How does a binder grip a surface where positive charges, negative charges and greasy side chains all sit close together? It has to cover the hydrophobic parts while leaving each charge either a partner or access to water. That is the problem posed by our site, a stretch of helix and nearby loops on an AraC effector-binding domain-containing protein from Pseudomonadota. Every structure and binding outcome here is a computational prediction, not a measured result.

Here is the target: MEIQIVEFPEAAVAAVEHRGPPELEHETSQRLIRWRMRNGISPQQGRTFGIHYTDPGRIAPELHRADFCVSYSGHIEPNDEGVVAKVIPRLRCAVARHTGSRRYITAADYLGRVWLPQSGETAGAFPIFFRYVNVGPGVQEHEMLTDVYLPLGAIAET

And here is the starting binder, a nanobody: QLQLVESGGGLVQAGGSLRLSCTASGSLGSAGWFRQGPGKEREFVAYIISSTGIIYYADSVKGRFTISRDNAKNTLYLQMNSLKSEDTAVYYCAAEEEDPEFSHVWGKGTRVTVSS

Numbering runs sequentially along each chain and follows no antibody scheme. Each mutant is made from the best design so far, the incumbent, and judged against it.

We begin in the binder's CDR3 loop, with F to V at position 102. The phenylalanine rests against the target's G112, R113, I128 and L150. By the model, this mutant is far less likely to bind, so the starting design stays. No reliable bound structure emerges, but we can suspect that valine is too short to span the surface the ring covers.

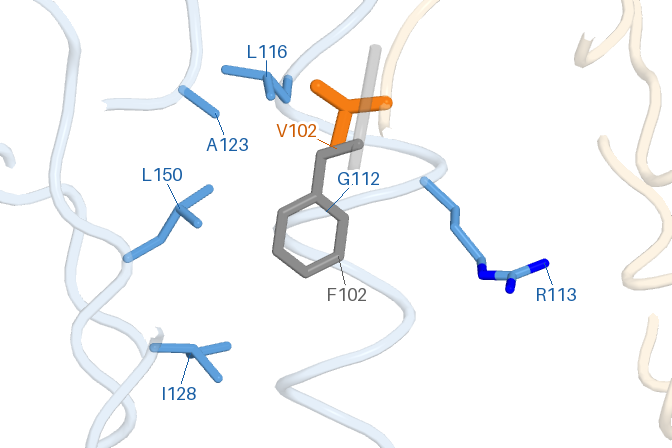
F to V at position 102 near target G112, R113, I128 and L150, with the old side chain gray, the new one orange and target residues blue. In every panel, a dashed line is a polar contact in that particular model; the text counts only contacts that most of the models share.

In the same loop, take P to K at position 100. The proline only grazes the target's R58. Predicted affinity increases, and this mutant becomes the incumbent. The lysine also just grazes R58, while the binder's E101 loses its salt bridge to that arginine. These contacts don't explain the gain, though removing proline may let the loop settle more comfortably.

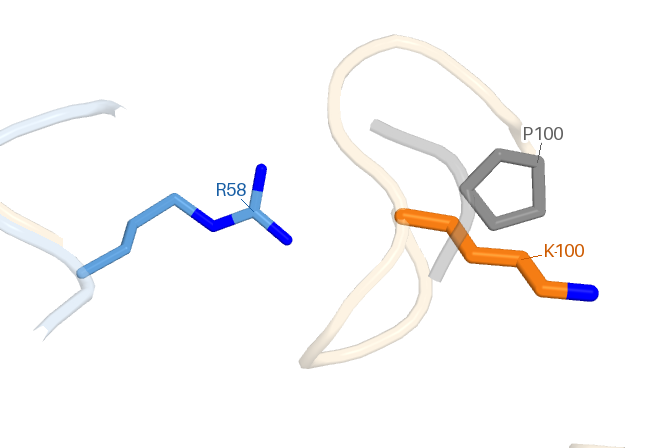
P to K at position 100, with target R58.

Over in CDR1, we have S to N at position 30, where the serine makes marginal contact with target R113. The substitution is predicted to be tolerated, with no real gain, and is left behind. Asparagine does lie against R113, and binder Y56 picks up target D109, but binder I49 loses its own contact with R113. The changes may simply cancel.

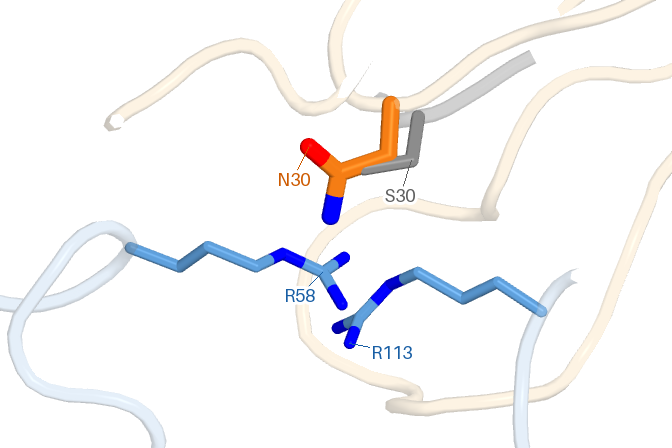
S to N at position 30, with target R58 and R113.

Now consider H to F at position 104 of the binder. This histidine sits against the target's R113 and P117. Predicted affinity decreases sharply, and we keep the histidine. Yet phenylalanine touches the same residues, binder Y56 gains target D109, and binder F102 adds target L116 and A123. The contacts don't account for the loss. Perhaps the smaller, polar ring of histidine suits this spot beside an arginine.

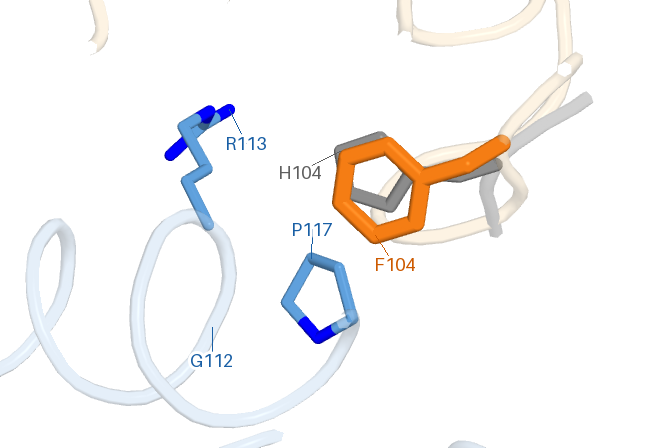
H to F at position 104, with target G112, R113 and P117.

Next comes E to L at position 101. The glutamate forms a salt bridge with target R113 and leans on R58, while lying near the target's negatively charged D55. This substitution is predicted to improve binding, so L101 joins K100 in the incumbent. Leucine settles against D55, and binder Y56 now touches and hydrogen-bonds to target D109. Meanwhile, binder E98 loses a backbone hydrogen bond to R58, and binder E96 comes near D55. A plausible reading is that replacing repulsion with packing at position 101, helped by the new hydrogen bond, outweighs the lost salt bridge.

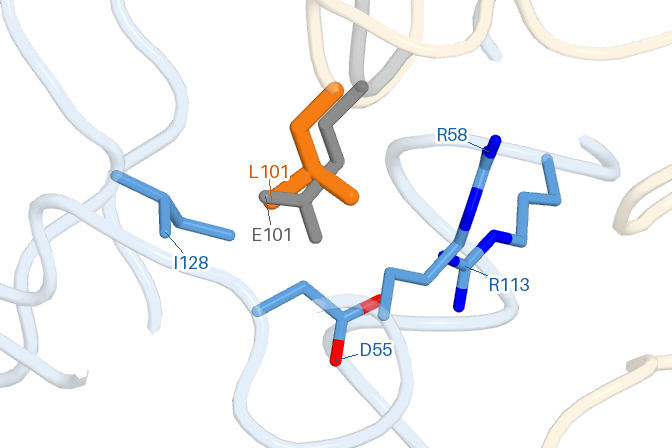
E to L at position 101, with target D55, R58, R113 and I128.

What about D to E at position 99? The aspartate has no lasting contact with the target. By the model, the mutant is about as likely to bind as the incumbent, which stays. Glutamate finds no steady partner either, so the same charge on a longer arm probably changes little.

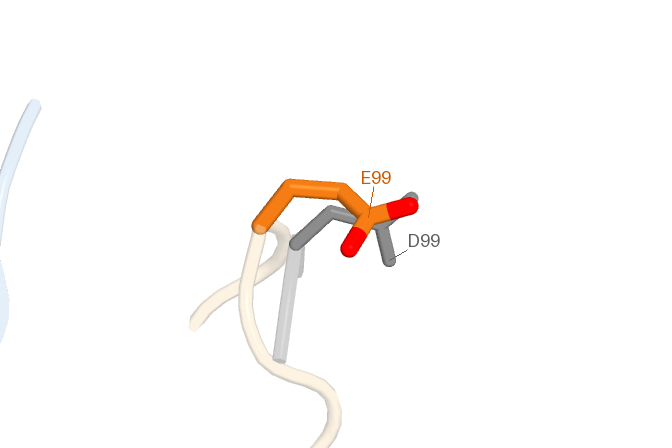
D to E at position 99 of the binder.

One step back along the chain is E to P at position 98, where the glutamate brushes target R58. Predicted affinity is essentially unchanged, and E98 remains. Proline brushes R58 too, and binder Y56 gains contact with target V114. Apparently the loop can do without this charge and accept a stiffer backbone here.

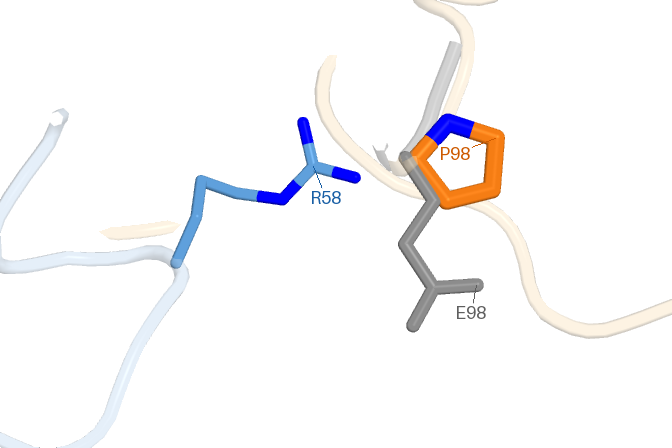
E to P at position 98, with target R58.

We move to CDR2 for T to R at position 52. The threonine lies against the target's Y104. The substitution is predicted to be tolerated but brings no advantage, so the incumbent stands. Arginine lies against the same tyrosine, which suggests that its hydrocarbon stem can supply what threonine does.

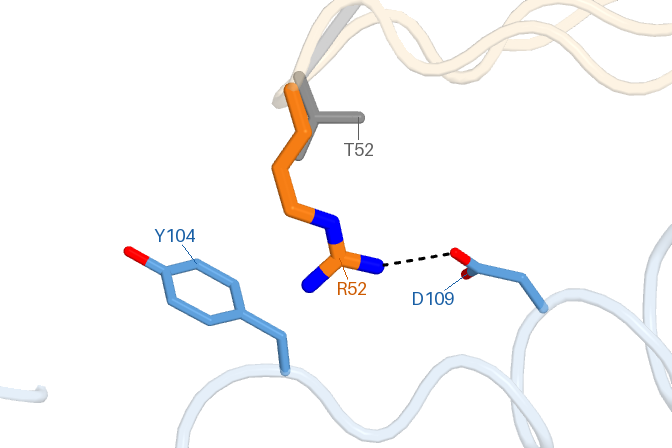
T to R at position 52, with target Y104 and D109.

Back in CDR3, we have E to W at position 97. In the incumbent, this glutamate hardly touches target R58. The mutant is less likely to bind, by the model, and is set aside. Tryptophan makes no more of R58, although binder E98 regains its backbone hydrogen bond to it. The contacts offer no clear cause; a bulky ring with little to cover may be a poor trade for an acid near an arginine.

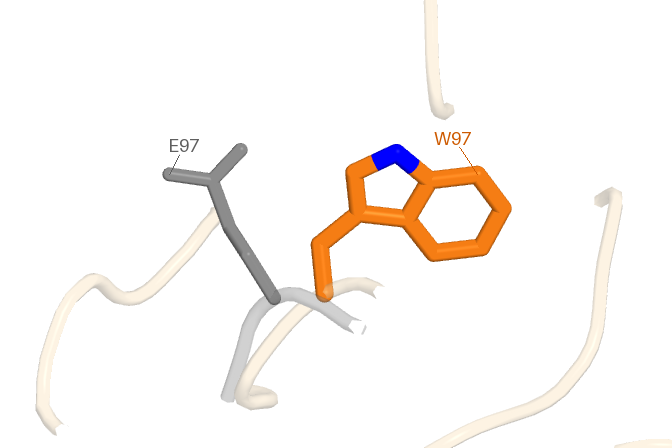
E to W at position 97 of the binder.

Now take F to T at position 102, where the ring covers target G112, R113, I128 and L150. This is predicted to be severely damaging, and F102 stays. The model cannot place the mutant on the target with confidence. Threonine is shaped much like valine, so the shared problem is probably the missing ring.

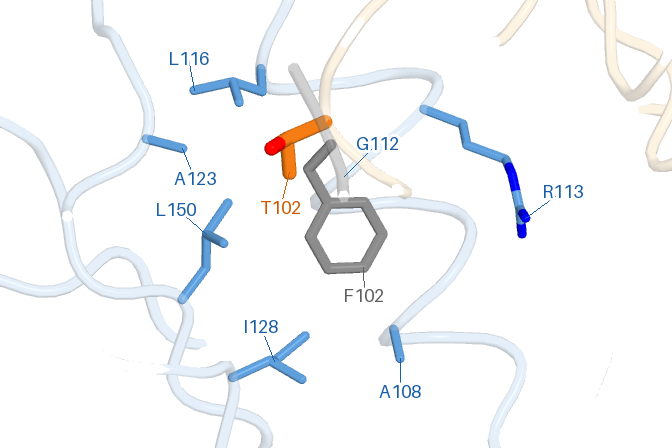
F to T at position 102, with target residues including G112, R113, I128 and L150.

Our next mutant carries I to T at position 54. The isoleucine presses against target Y104. The substitution is predicted to impair binding, so we retain isoleucine. Threonine scarcely reaches the tyrosine, and the likely cost is the loss of hydrophobic contact with its ring.

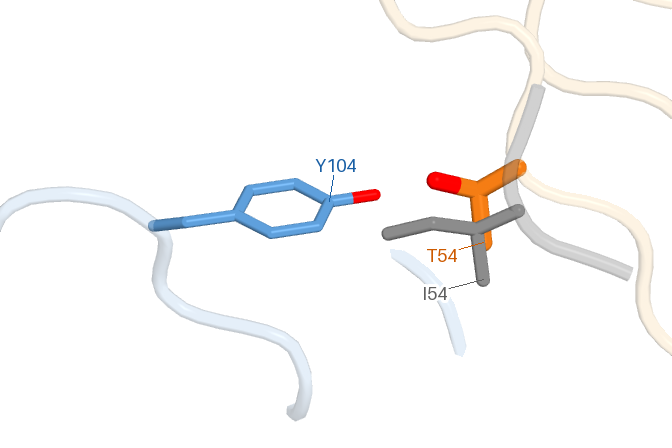
I to T at position 54, with target Y104.

Then there is E to Q at position 98, again replacing the glutamate that skims target R58. Predicted affinity holds about level, and the incumbent is unchanged. Glutamine skims R58 in the same way. Together with the proline result, this suggests that the charge at position 98 contributes little.

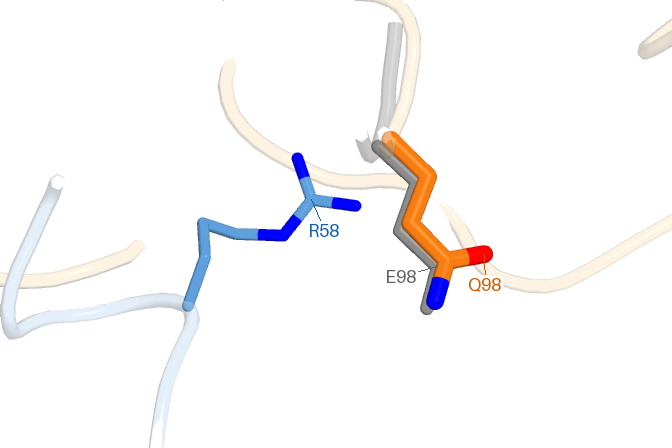
E to Q at position 98, with target R58.

Let us make the same exchange nearby, E to Q at position 96. This glutamate forms a salt bridge with target R113 and lies close to target D55. Predicted affinity decreases steeply, and E96 is kept. There is no trustworthy complex to inspect, but glutamine preserves the size while removing the charge. We can infer that the salt bridge matters much more here than any repulsion from D55.

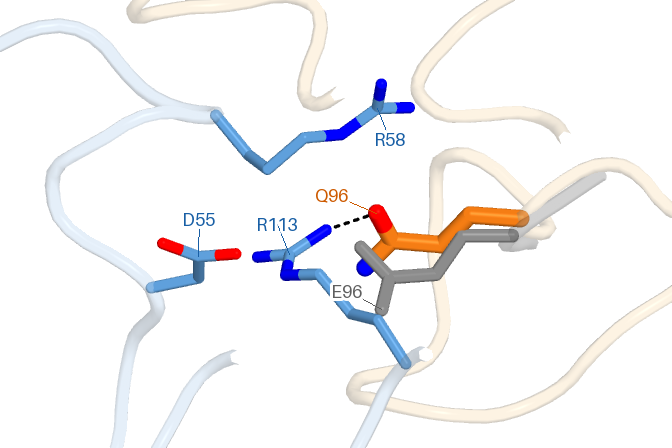
E to Q at position 96, with target D55, R58 and R113.

We return to S to N at position 30, now in an incumbent carrying both K100 and L101. The serine still makes only marginal contact with target R113. The substitution is predicted to be advantageous, and N30 is carried forward. As before, asparagine lies against R113 while binder I49 lets go of it. This time, binder L101 also reaches target T54, and binder E96 is no longer close to target D55. The two backgrounds differ only at position 101, so the benefit seems to depend on that leucine, perhaps through added packing and eased repulsion.

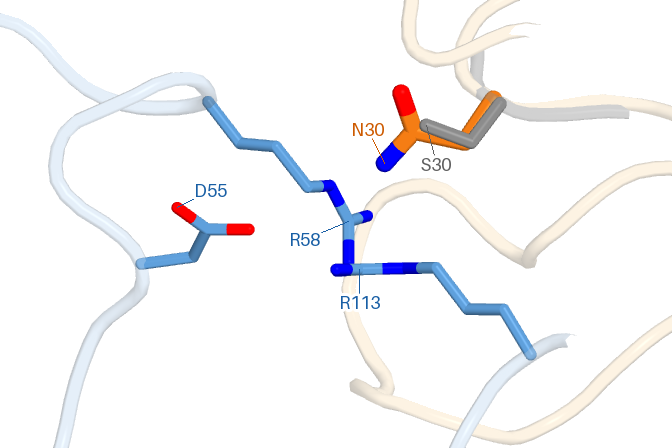
S to N at position 30, with target D55, R58 and R113.

Consider F to D at position 102. The phenylalanine still sits on target G112, R113, I128 and L150. The substitution is predicted to impair binding greatly, and the incumbent holds. No dependable binding geometry is found. Like valine and threonine, aspartate lacks the ring's reach, and its charge probably adds a penalty beside isoleucine and leucine.

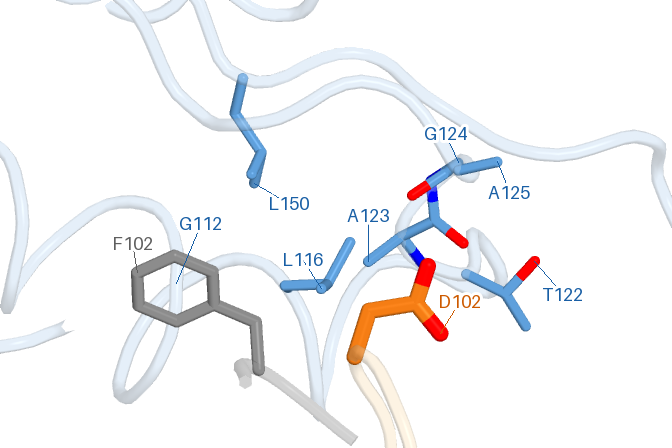
F to D at position 102, laid onto the incumbent's pose, with target residues including G112, L116, A123 and L150.

The best design in the series therefore carries S to N at position 30, P to K at position 100 and E to L at position 101. By the model, it is far more likely to bind than the start, and its interface is predicted with confidence.

Here is its sequence: QLQLVESGGGLVQAGGSLRLSCTASGSLGNAGWFRQGPGKEREFVAYIISSTGIIYYADSVKGRFTISRDNAKNTLYLQMNSLKSEDTAVYYCAAEEEDKLFSHVWGKGTRVTVSS

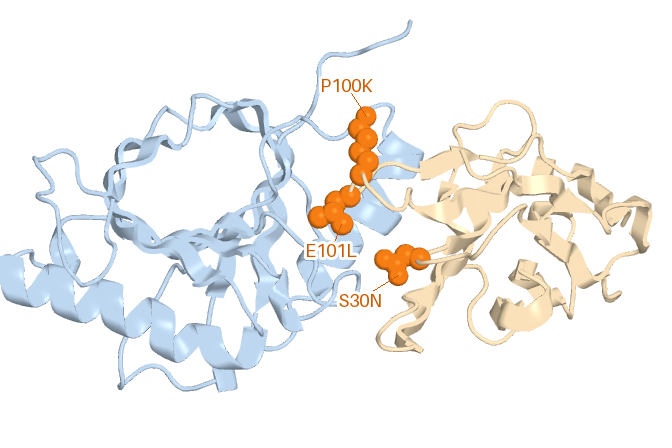
The whole final complex, with the target pale blue, the binder pale orange and the side chains that differ from the start as orange spheres.

So what does this target want from a binder? The predictions favor, above all, three binder residues gathered around target R113: a large aromatic ring at F102, a negative charge at E96, and histidine in preference to phenylalanine at position 104. In the final model, E96 pairs with target R58 as well. The predictions also favor an uncharged, hydrophobic leucine at position 101 beside target D55 and, with that in place, asparagine at position 30. Lysine is preferred to proline at position 100, and position 54 is best served by a hydrophobic side chain long enough to reach target Y104. Binder positions 52, 98 and 99 accept the substitutions tried.

The predictions argue against shrinking F102, neutralizing E96, swapping H104 for phenylalanine, or putting threonine at position 54 or tryptophan at position 97. On this mixed surface, judge each charge by its own surroundings: within a single binder loop, the model needs the glutamate at 96, is indifferent to the one at 98, and prefers leucine to the one at 101.